The target was a DUF1439 domain-containing protein from Oxalobacteraceae: MTNPRRAVLARLGKALALPLFAAAMLTSCANMVGPRDVELPLEKLQKSLDKRFPLQHRALGVFEIQLSNPQLNTLLDNDRIALSTDLNVAPILTRQSWNGKLALSGRLVVDRQRNAVFLSDAQVDRFAIDGVGEGQQRQIAAAANVLVDKLLRDVPIYSLRPDELRYAGVQFTPTTIRTTPTALVVRVEPVK

The starting binder was a nanobody: DVQLQESGGGLVQAGGSLRLSCAASGSILDFSQLGWWRQAPGKEREFVARIVNEDITELADSVKGRFTISIDSAENTLALQMNRLKPEDTAVYYCFAFRGRGYWGQGTQVTVSS

Structure prediction before any mutation:
């Protein structure tokens, strides 16, 4: 002999409590998923970067300039990175070539529209080509700047995957990047 | 395969000096990062010093002014000169090299007695 008022109140109380409980549980879960650090080891960044090389540019219709074999390292000073590449310069009509090195350093910035990390504010730390005169070196340096501009504009250091920005059903956005001697550490925060 | 072998560790009194050396099986100049890390008992492995792209030198704050890192290309070795050693410098010191991936040596023990 169940009291109809008790049965109604129990069902109504459960129904009211269930929606409120579910809302509280969802709010509590979102609040429990706070900022996270995503560690990106140099080897992972290096593998991603390797897929973007070689980069080529035909300068003035007479030289082909190629950057290859990128080597990415972190710098502790102001969360910067260093990028070293092999440089090859070949006249288009001969088998002659010159070899050199190009080294850059700069800061990392997040481009949220492309979900990628790019090198920004880069400076040339080293530009050396074996066996060329000063006039040729200036011409080659000018043409190499076109490849540097392409690198800074079009070559991500790392492309973030959508699943790297989603955890436990919560969307994340990267906020800061810092360096260690062996990794980038990207802080991601829940989008609210 | 890249192999790294450390040498020059040992026992030294506080205030003394040691020079560590790391030999590589390939050309040491082919690595874009060369460095030293250390691990004291009960602690995590920590950064000590490195050279990036042959030109950029970085040292941990705890060793600045006391340690010097260098490459000897003729001997194909990486060196760590450690001066004014303190008991806190007691650790296993590991050579590290990076070329597409990281490579570690086996470590050499440095013990600084007070």
């Amino acid at each position: 002999m169940t009291n109809p008022r008790r049965a109604v109140l129990a069902r109504l109380g459960k129904a009211l409590a269930l929606p409120l409980f579910a809302a509280a549980m969802l709010t509590s879960c979102a609040n429990m998923v706070g900022p996270r650090d995503v560690e990106l080891p140099l080897e992972k960044l290096q593998k991603s970067l390797d897929k973007r090389f070689p980069l080529q540019h035909r300068a003035l219709g007479v030289f082909e300039i190629q950057l290859s074999n990128p080597q990415l390292n972190t710098l502790l000073d102001n969360d910067r990175i260093a990028l070293s590449t092999d440089l090859n310069v070949a006249p288009i009509l001969t088998r002659q070539s010159w070899n050199g090195k190009l080294a850059l350093s700069g800061r990392l910035v997040v481009d949220r529209q492309r979900n990628a990390v790019f090198l920004s504010d880069a400076q040339v730390d080293r530009f050396a080509i074996d066996g060329v005169g000063e006039g040729q070196q200036r011409q080659i340096a000018a043409a190499a700047n076109v490849l540097v501009d392409k690198l800074l504009r079009d070559v991500p250091i790392y492309s973030l995957r959508p699943d790297e920005l989603r955890y436990a059903g919560v969307q994340f956005t990267p906020t800061t990047i810092r360096t260690t001697p062996t990794a980038l550490v990207v802080r991601v925060e829940p989008v609210k | 395969d890249v192999q790294l072998q450390e040498s020059g560790g040992g026992l030294v009194q506080a205030g003394g000096s040691l020079r560590l050396s790391c030999a590589a099986s390939g050309s040491i100049l082919d690595f874009s990062q060369l460095g030293w890390w250390r691990q004291a008992p009960g602690k995590e492995r920590e950064f000590v010093a490195r050279i990036v792209n042959e030109d950029i030198t970085e040292l941990a704050d705890s060793v600045k002014g006391r340690f010097t890192i260098s490459i000897d290309s003729a001997e194909n070795t990486l060196a760590l000169q450690m001066n004014r050693l303190k008991p806190e410098d007691t650790a296993v010191y590991y050579c590290f090299a990076f070329r597409g991936r990281g490579y570690w040596g086996q470590g050499t023990q440095v013990t600084v007695s007070s």

The site ran along a target strand from Gln71 to Leu75, flanked by loop residues Leu76, Pro181 and Thr182, with a helix bearing Leu42 on one side and Arg126 on another. Numbering is sequential along each chain and follows no antibody scheme. Every structure and change in binding we will see was computed, and none was measured. Each round made substitutions in the best nanobody so far, which we will call the template.

Round one changed Ser32 to Gln, Val52 to Tyr and Phe98 to Pro. In CDR1, Ser32 had hydrogen-bonded to the target's Asn73 and touched Gln71. In CDR2, Val52 had rested on the target's Asn73 and Leu75, and in CDR3, Phe98 on Leu42 and Glu43. Predicted binding was far weaker, with no reliable pose. Tyrosine may have crowded the strand, or proline distorted CDR3.

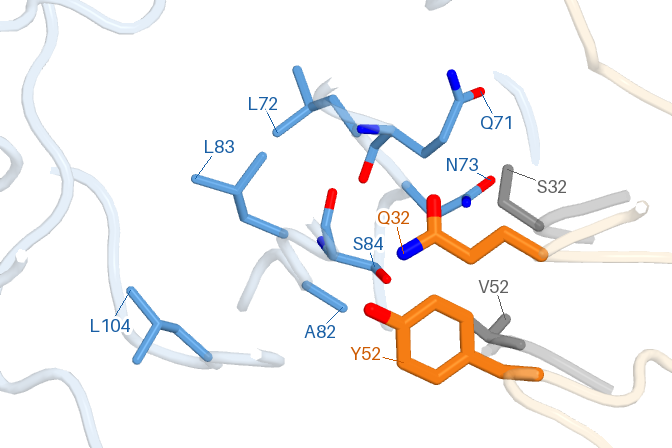
Val52 to Tyr and Ser32 to Gln, overlaid on the template's pose near target Gln71 and Asn73, with old side chains gray, new ones orange and target residues blue. Dashes in these pictures mark polar contacts in a single prediction; some don't hold up in repeat predictions, and the text doesn't count them.

Round two stayed in CDR3, with Phe96 to Arg, Gly100 to Pro and Arg101 to Leu. These had met the target's Thr182, Gln71 and Glu43 respectively, the glycine through a backbone hydrogen bond. The variant ranked far worse and could not be placed with confidence. Proline restricts the backbone and arginine replaced a hydrophobic ring with a charge, so either could have been responsible.

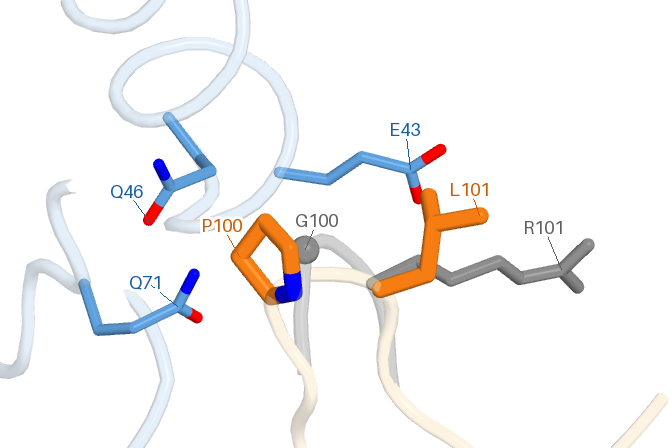
Arg101 to Leu and Gly100 to Pro on the template's pose, beside target Glu43, Gln46 and Gln71.

Next came Gln33 to Met and Thr57 to Ile. Gln33 had hydrogen-bonded to the target's Asn73 and the backbone of Pro181, while Thr57 had no lasting contact. Predicted binding was essentially unchanged, and the template stayed. Met33 only grazed the target, Ile57 made no stable contact, and the binder's Glu54 lost its salt bridge to target Arg126. Those polar contacts were apparently dispensable in this combination.

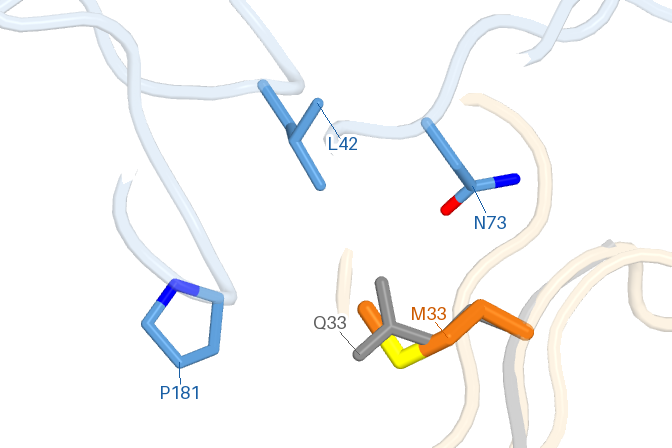
Gln33 to Met, with target Leu42, Asn73 and Pro181.

Round four combined Arg50 to Asn, Asn53 to Asp and Gly100 to Asp. Arg50 had hydrogen-bonded to the target's backbone at Thr74 and Pro181, Asn53 had brushed the region around target Ser84, and Gly100 had bonded to target Gln71. The set was predicted to diminish binding sharply, leaving no dependable pose. Asparagine was plausibly too short to span arginine's partners, though the added acids could also have mattered.

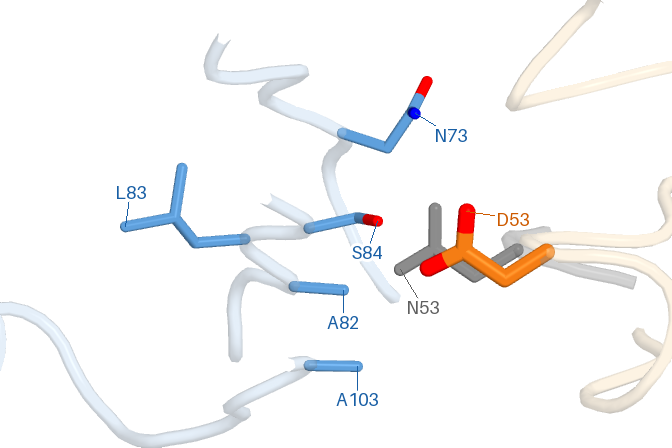
Asn53 to Asp on the template's pose, near target Asn73, Ser84 and Ala103.

In round five, Gln33 went to Pro and Ile56 to Phe. The glutamine had bonded to the target's Asn73 and Pro181, and the isoleucine had leaned on Leu75. This pair ranked far worse, with no trustworthy placement. Since methionine had been tolerated at 33, proline's rigid backbone or the ring at 56 was a likelier cause than the missing glutamine.

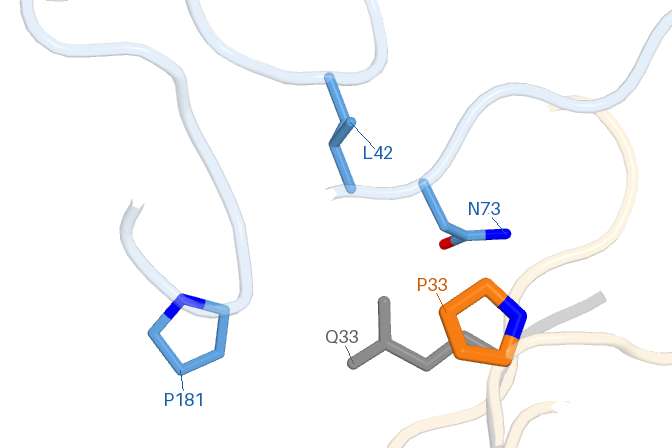
Gln33 to Pro on the template's pose, with target Leu42, Asn73 and Pro181.

Round six made a single substitution, Arg101 to Glu, where the arginine had lain against the target's Glu43. Predicted binding was stronger, and this became the template. Glu101 hardly reached Glu43. Placing an acid near another acid would not usually help, and the contacts did not explain the gain.

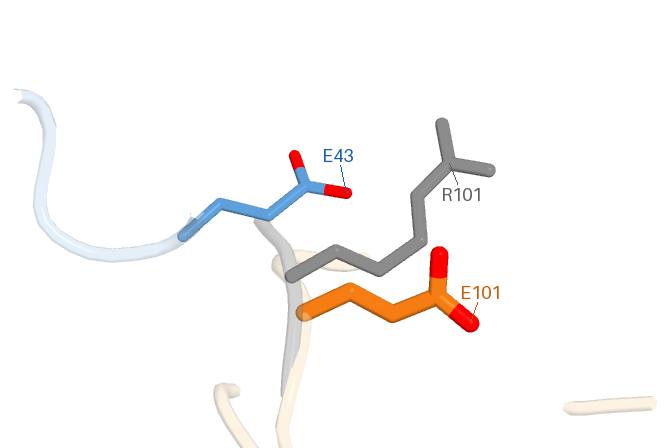
Arg101 to Glu, beside target Glu43.

Round seven brought Glu58 to Asp, Phe98 to Lys and Gly100 to Asp. Glu58, in CDR2, had covered the target's Leu75 and Leu76 and hydrogen-bonded to the Leu76 backbone. Phe98 had sat on target Leu42, and Gly100 had bonded to Gln71. The variant ranked better, and all three were carried forward.

Asp58 kept the same contacts, Lys98 hydrogen-bonded to the target's Leu72 backbone and to Asn73, and Asp100 only skimmed Gln71. The binder's Arg50 gained a bond to target Thr74, while its Asp55 lost a salt bridge to Arg126. Lysine's reach to the polar strand may have helped, but no substitution was isolated. Aspartate at 100 was evidently tolerable here, pointing suspicion for round four toward positions 50 and 53.

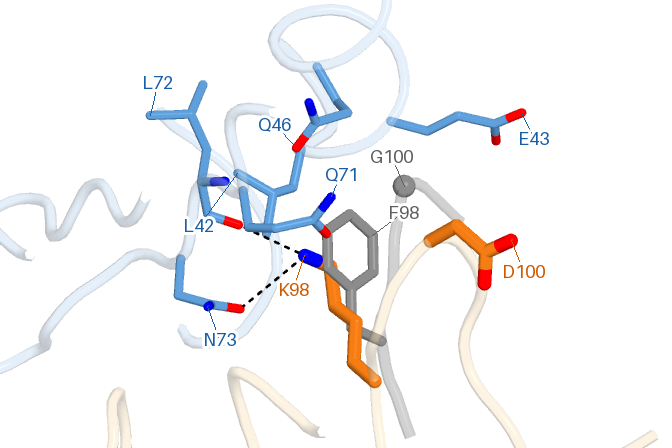
Phe98 to Lys and Gly100 to Asp, with target Leu42, Gln71, Leu72 and Asn73.

Round eight changed Asn53 to Gln, Glu54 to Asp and Ile56 to Thr, all in CDR2. Asn53 now hydrogen-bonded to the target's Ser84 and touched Ala103, Glu54 paired with Arg126, and Ile56 lay on Leu75. Predicted binding was much weaker, and no convincing pose emerged. These modest changes altered two polar reaches and trimmed a hydrophobic contact, perhaps too much at once.

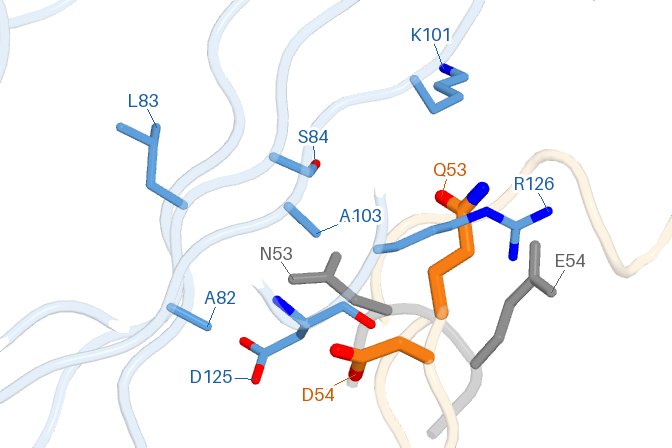
Asn53 to Gln and Glu54 to Asp on the template's pose, near target Ser84, Ala103 and Arg126.

Then we had Ser32 to Leu, Asp58 to Phe and Lys98 to Phe. Ser32 and Lys98 had both hydrogen-bonded to the target's Asn73, and Asp58 to its Leu76 backbone. The design ranked far worse and lacked a credible pose. None of the new side chains could form such bonds, a likely cost, although phenylalanine at 98 had been workable at the start.

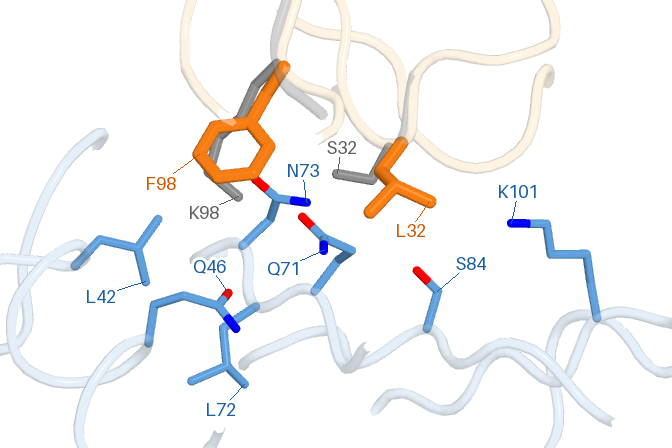
Lys98 to Phe and Ser32 to Leu on the template's pose, with target Leu42, Gln71 and Asn73.

Round ten introduced Asp55 to Tyr, Asp58 to Phe and Lys98 to Tyr. Asp55 had scarcely met the target's Asp125, whereas Asp58 had held Leu76, and Lys98 had held Leu72 and Asn73. These rings were predicted to diminish binding greatly, and the placement was unreliable. Phe58 was shared with the previous round, but so was the loss of Lys98, leaving the cause open.

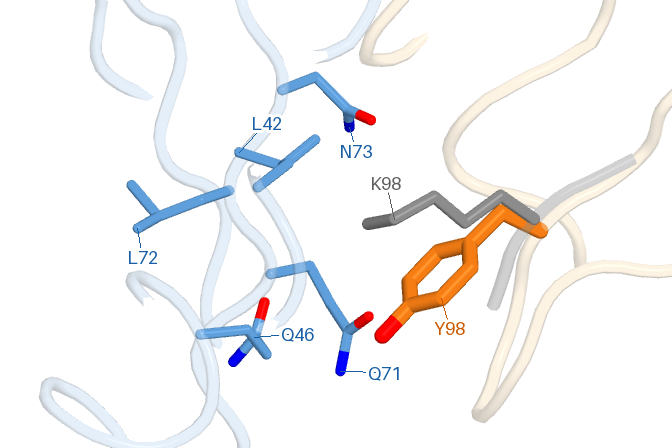
Lys98 to Tyr on the template's pose, near target Leu42, Leu72 and Asn73.

Round eleven took Asp58 to Lys, Arg99 to Tyr and Asp100 to Leu. Asp58 had engaged the target's Leu75 and Leu76, while the other two had only brushed Gln71. Predicted binding was far weaker, without a settled pose. The charge reversal was the natural suspect, since lysine's side chain cannot accept a hydrogen bond as aspartate's can.

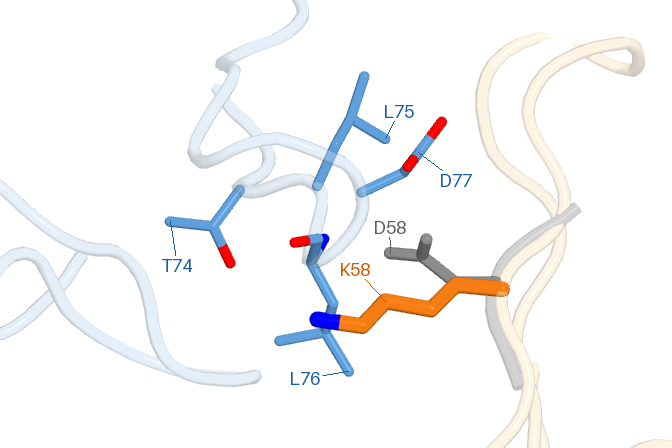
Asp58 to Lys on the template's pose, beside target Thr74 through Asp77.

In round twelve, Asn53 became Gly and Asp58 returned to Glu. Asn53 had met the target's Ser84 and Ala103, and Asp58 its Leu75 and Leu76. The pair ranked worse. Glu58 preserved its position's contacts, but Gly53 made no persistent ones. The binder's Arg50 and Lys98 also lost bonds to target Thr74 and Asn73 respectively. A more flexible CDR2 or the longer acid may have shifted the fit.

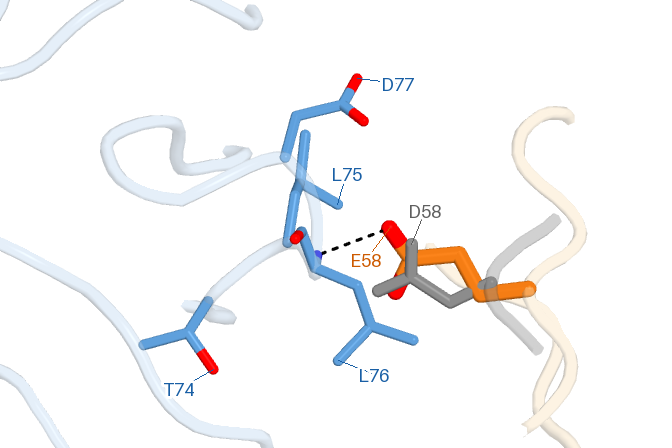
Asp58 to Glu, beside target Thr74 through Asp77.

Round thirteen paired Ser32 to Tyr with Asp58 to Trp. The serine had contacted the target's Gln71 and Asn73, and the aspartate Leu75 and Leu76. Predicted binding was again much weaker, with no secure placement. Large rings probably fitted poorly where small polar groups had approached the target closely, though the two effects could not be separated.

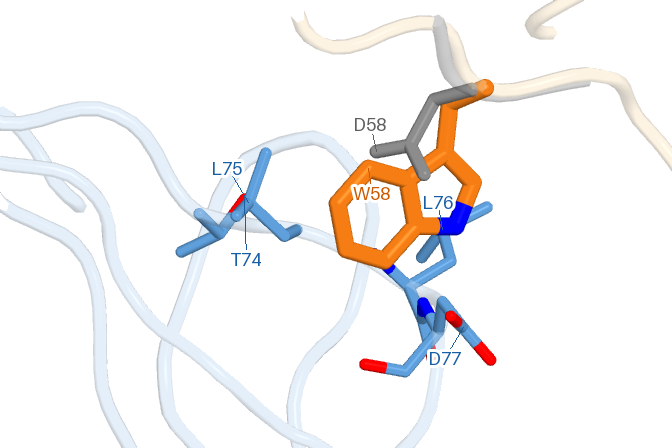
Asp58 to Trp on the template's pose, beside target Thr74 through Asp77.

Round fourteen changed Asp55 to Ile and Asp100 to Lys. These acids had made only glancing contact with the target's Asp125 and Gln71 respectively. The pair was predicted to boost binding and became the new template.

Ile55 settled against target Asp125. Lys100 stretched along the target's Gln46, forming a salt bridge with helix residue Asp50 and a hydrogen bond with Asn69. The binder's Ser32 gained a bond to target Gln71 and its Lys98 leaned on Leu42, though its Asn53 let go of Ser84. Both substitutions removed negative charge near target acids, which may explain the gain, but neither was tested alone.

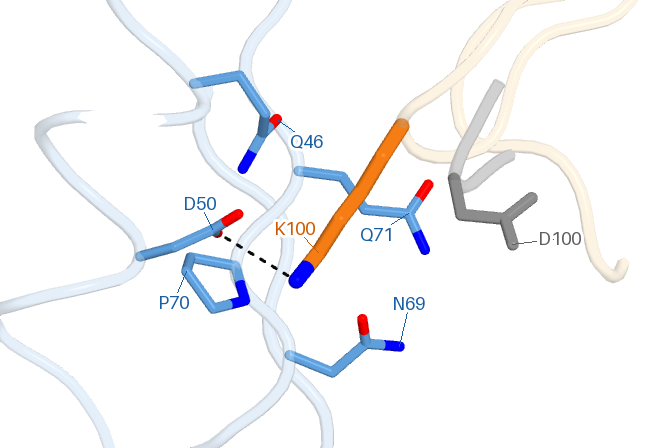
Asp100 to Lys, with target Gln46, Asp50, Asn69 and Gln71.

Round fifteen made Ser32 to Gln, Leu59 to Tyr and Arg99 to Gly. Ser32 had bonded to the target's Gln71 and Asn73, while Leu59 and Arg99 had merely grazed Leu76 and Gln71. It ranked worse. Gln32 spread its hydrogen bonds across target Gln71, Leu72, Asn73 and Ala82, and Tyr59 and Gly99 remained marginal. However, the binder's Lys98 lost its packing on target Leu42, and Lys100 its packing on Asp50. Glutamine's bulk or glycine's flexibility may have eased CDR3 off the helix.

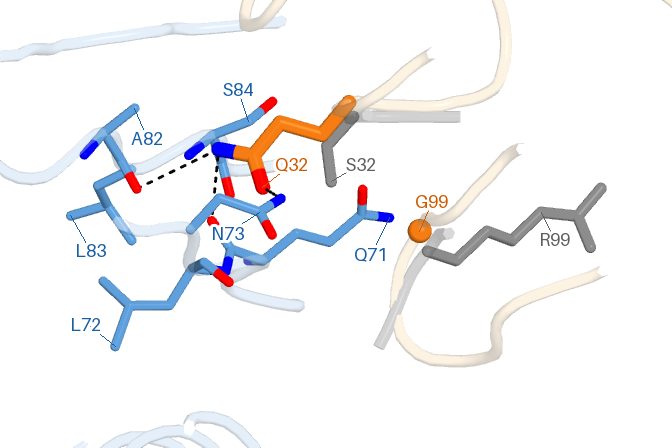
Ser32 to Gln and Arg99 to Gly, near target Gln71, Leu72, Asn73 and Ala82.

Round sixteen changed only Arg99 to Asn, at a position that had lightly touched the target's Gln71. The variant ranked about level, so the template stayed. Asn99 was just as peripheral, suggesting that arginine contributed little. The binder's Lys100 again lost its packing on target Asp50, so that loss alone probably did not explain the previous round.

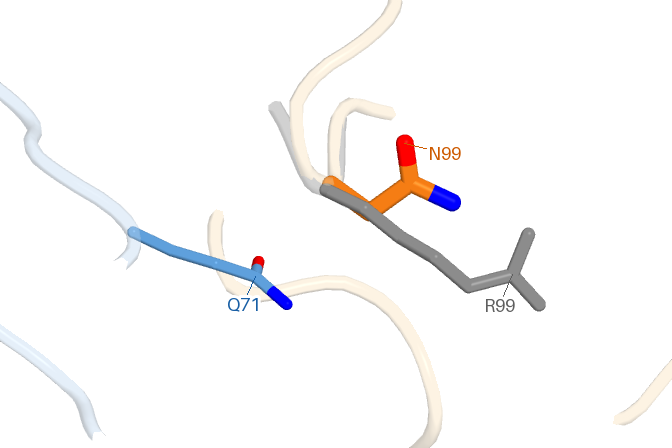
Arg99 to Asn, beside target Gln71.

The best design was therefore the one from round fourteen, carrying Asp55 to Ile, Glu58 to Asp, Phe98 to Lys, Gly100 to Lys and Arg101 to Glu. It ranked far better than the start, with a confidently predicted interface: DVQLQESGGGLVQAGGSLRLSCAASGSILDFSQLGWWRQAPGKEREFVARIVNEIITDLADSVKGRFTISIDSAENTLALQMNRLKPEDTAVYYCFAKRKEGYWGQGTQVTVSS

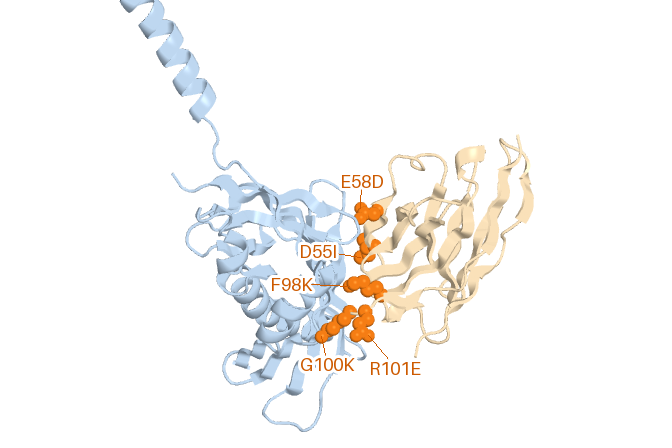
The whole final complex, with the target pale blue, the binder pale orange and side chains that differ from the start as orange spheres.

So what did this target want? The predictions favored polar partners along its Gln71 to Thr74 stretch, supplied by the binder's small Ser32 and long Arg50 and Lys98. They favored an acid at binder position 58 for the target's Leu76 backbone, and a lysine at 100 reaching target Asp50 and Asn69. Hydrophobic cover came from the binder's Val52 and Ile56 on target Leu75, and from framework Trp37 and Phe47, never varied, around Pro181. The best design also kept Asn53, placed Glu54 opposite target Arg126 and had uncharged Ile55 beside Asp125. Glutamate beat arginine at 101 for unclear reasons, while 33, 57 and 99 showed some latitude.

The predictions disfavored variants with proline in CDR1 or CDR3, larger residues at 32, rings at 52, 56 or 58, a positive charge at 58, or replacements for Asn53. Those substitutions all came in combinations, so each is a caution and none a proven rule.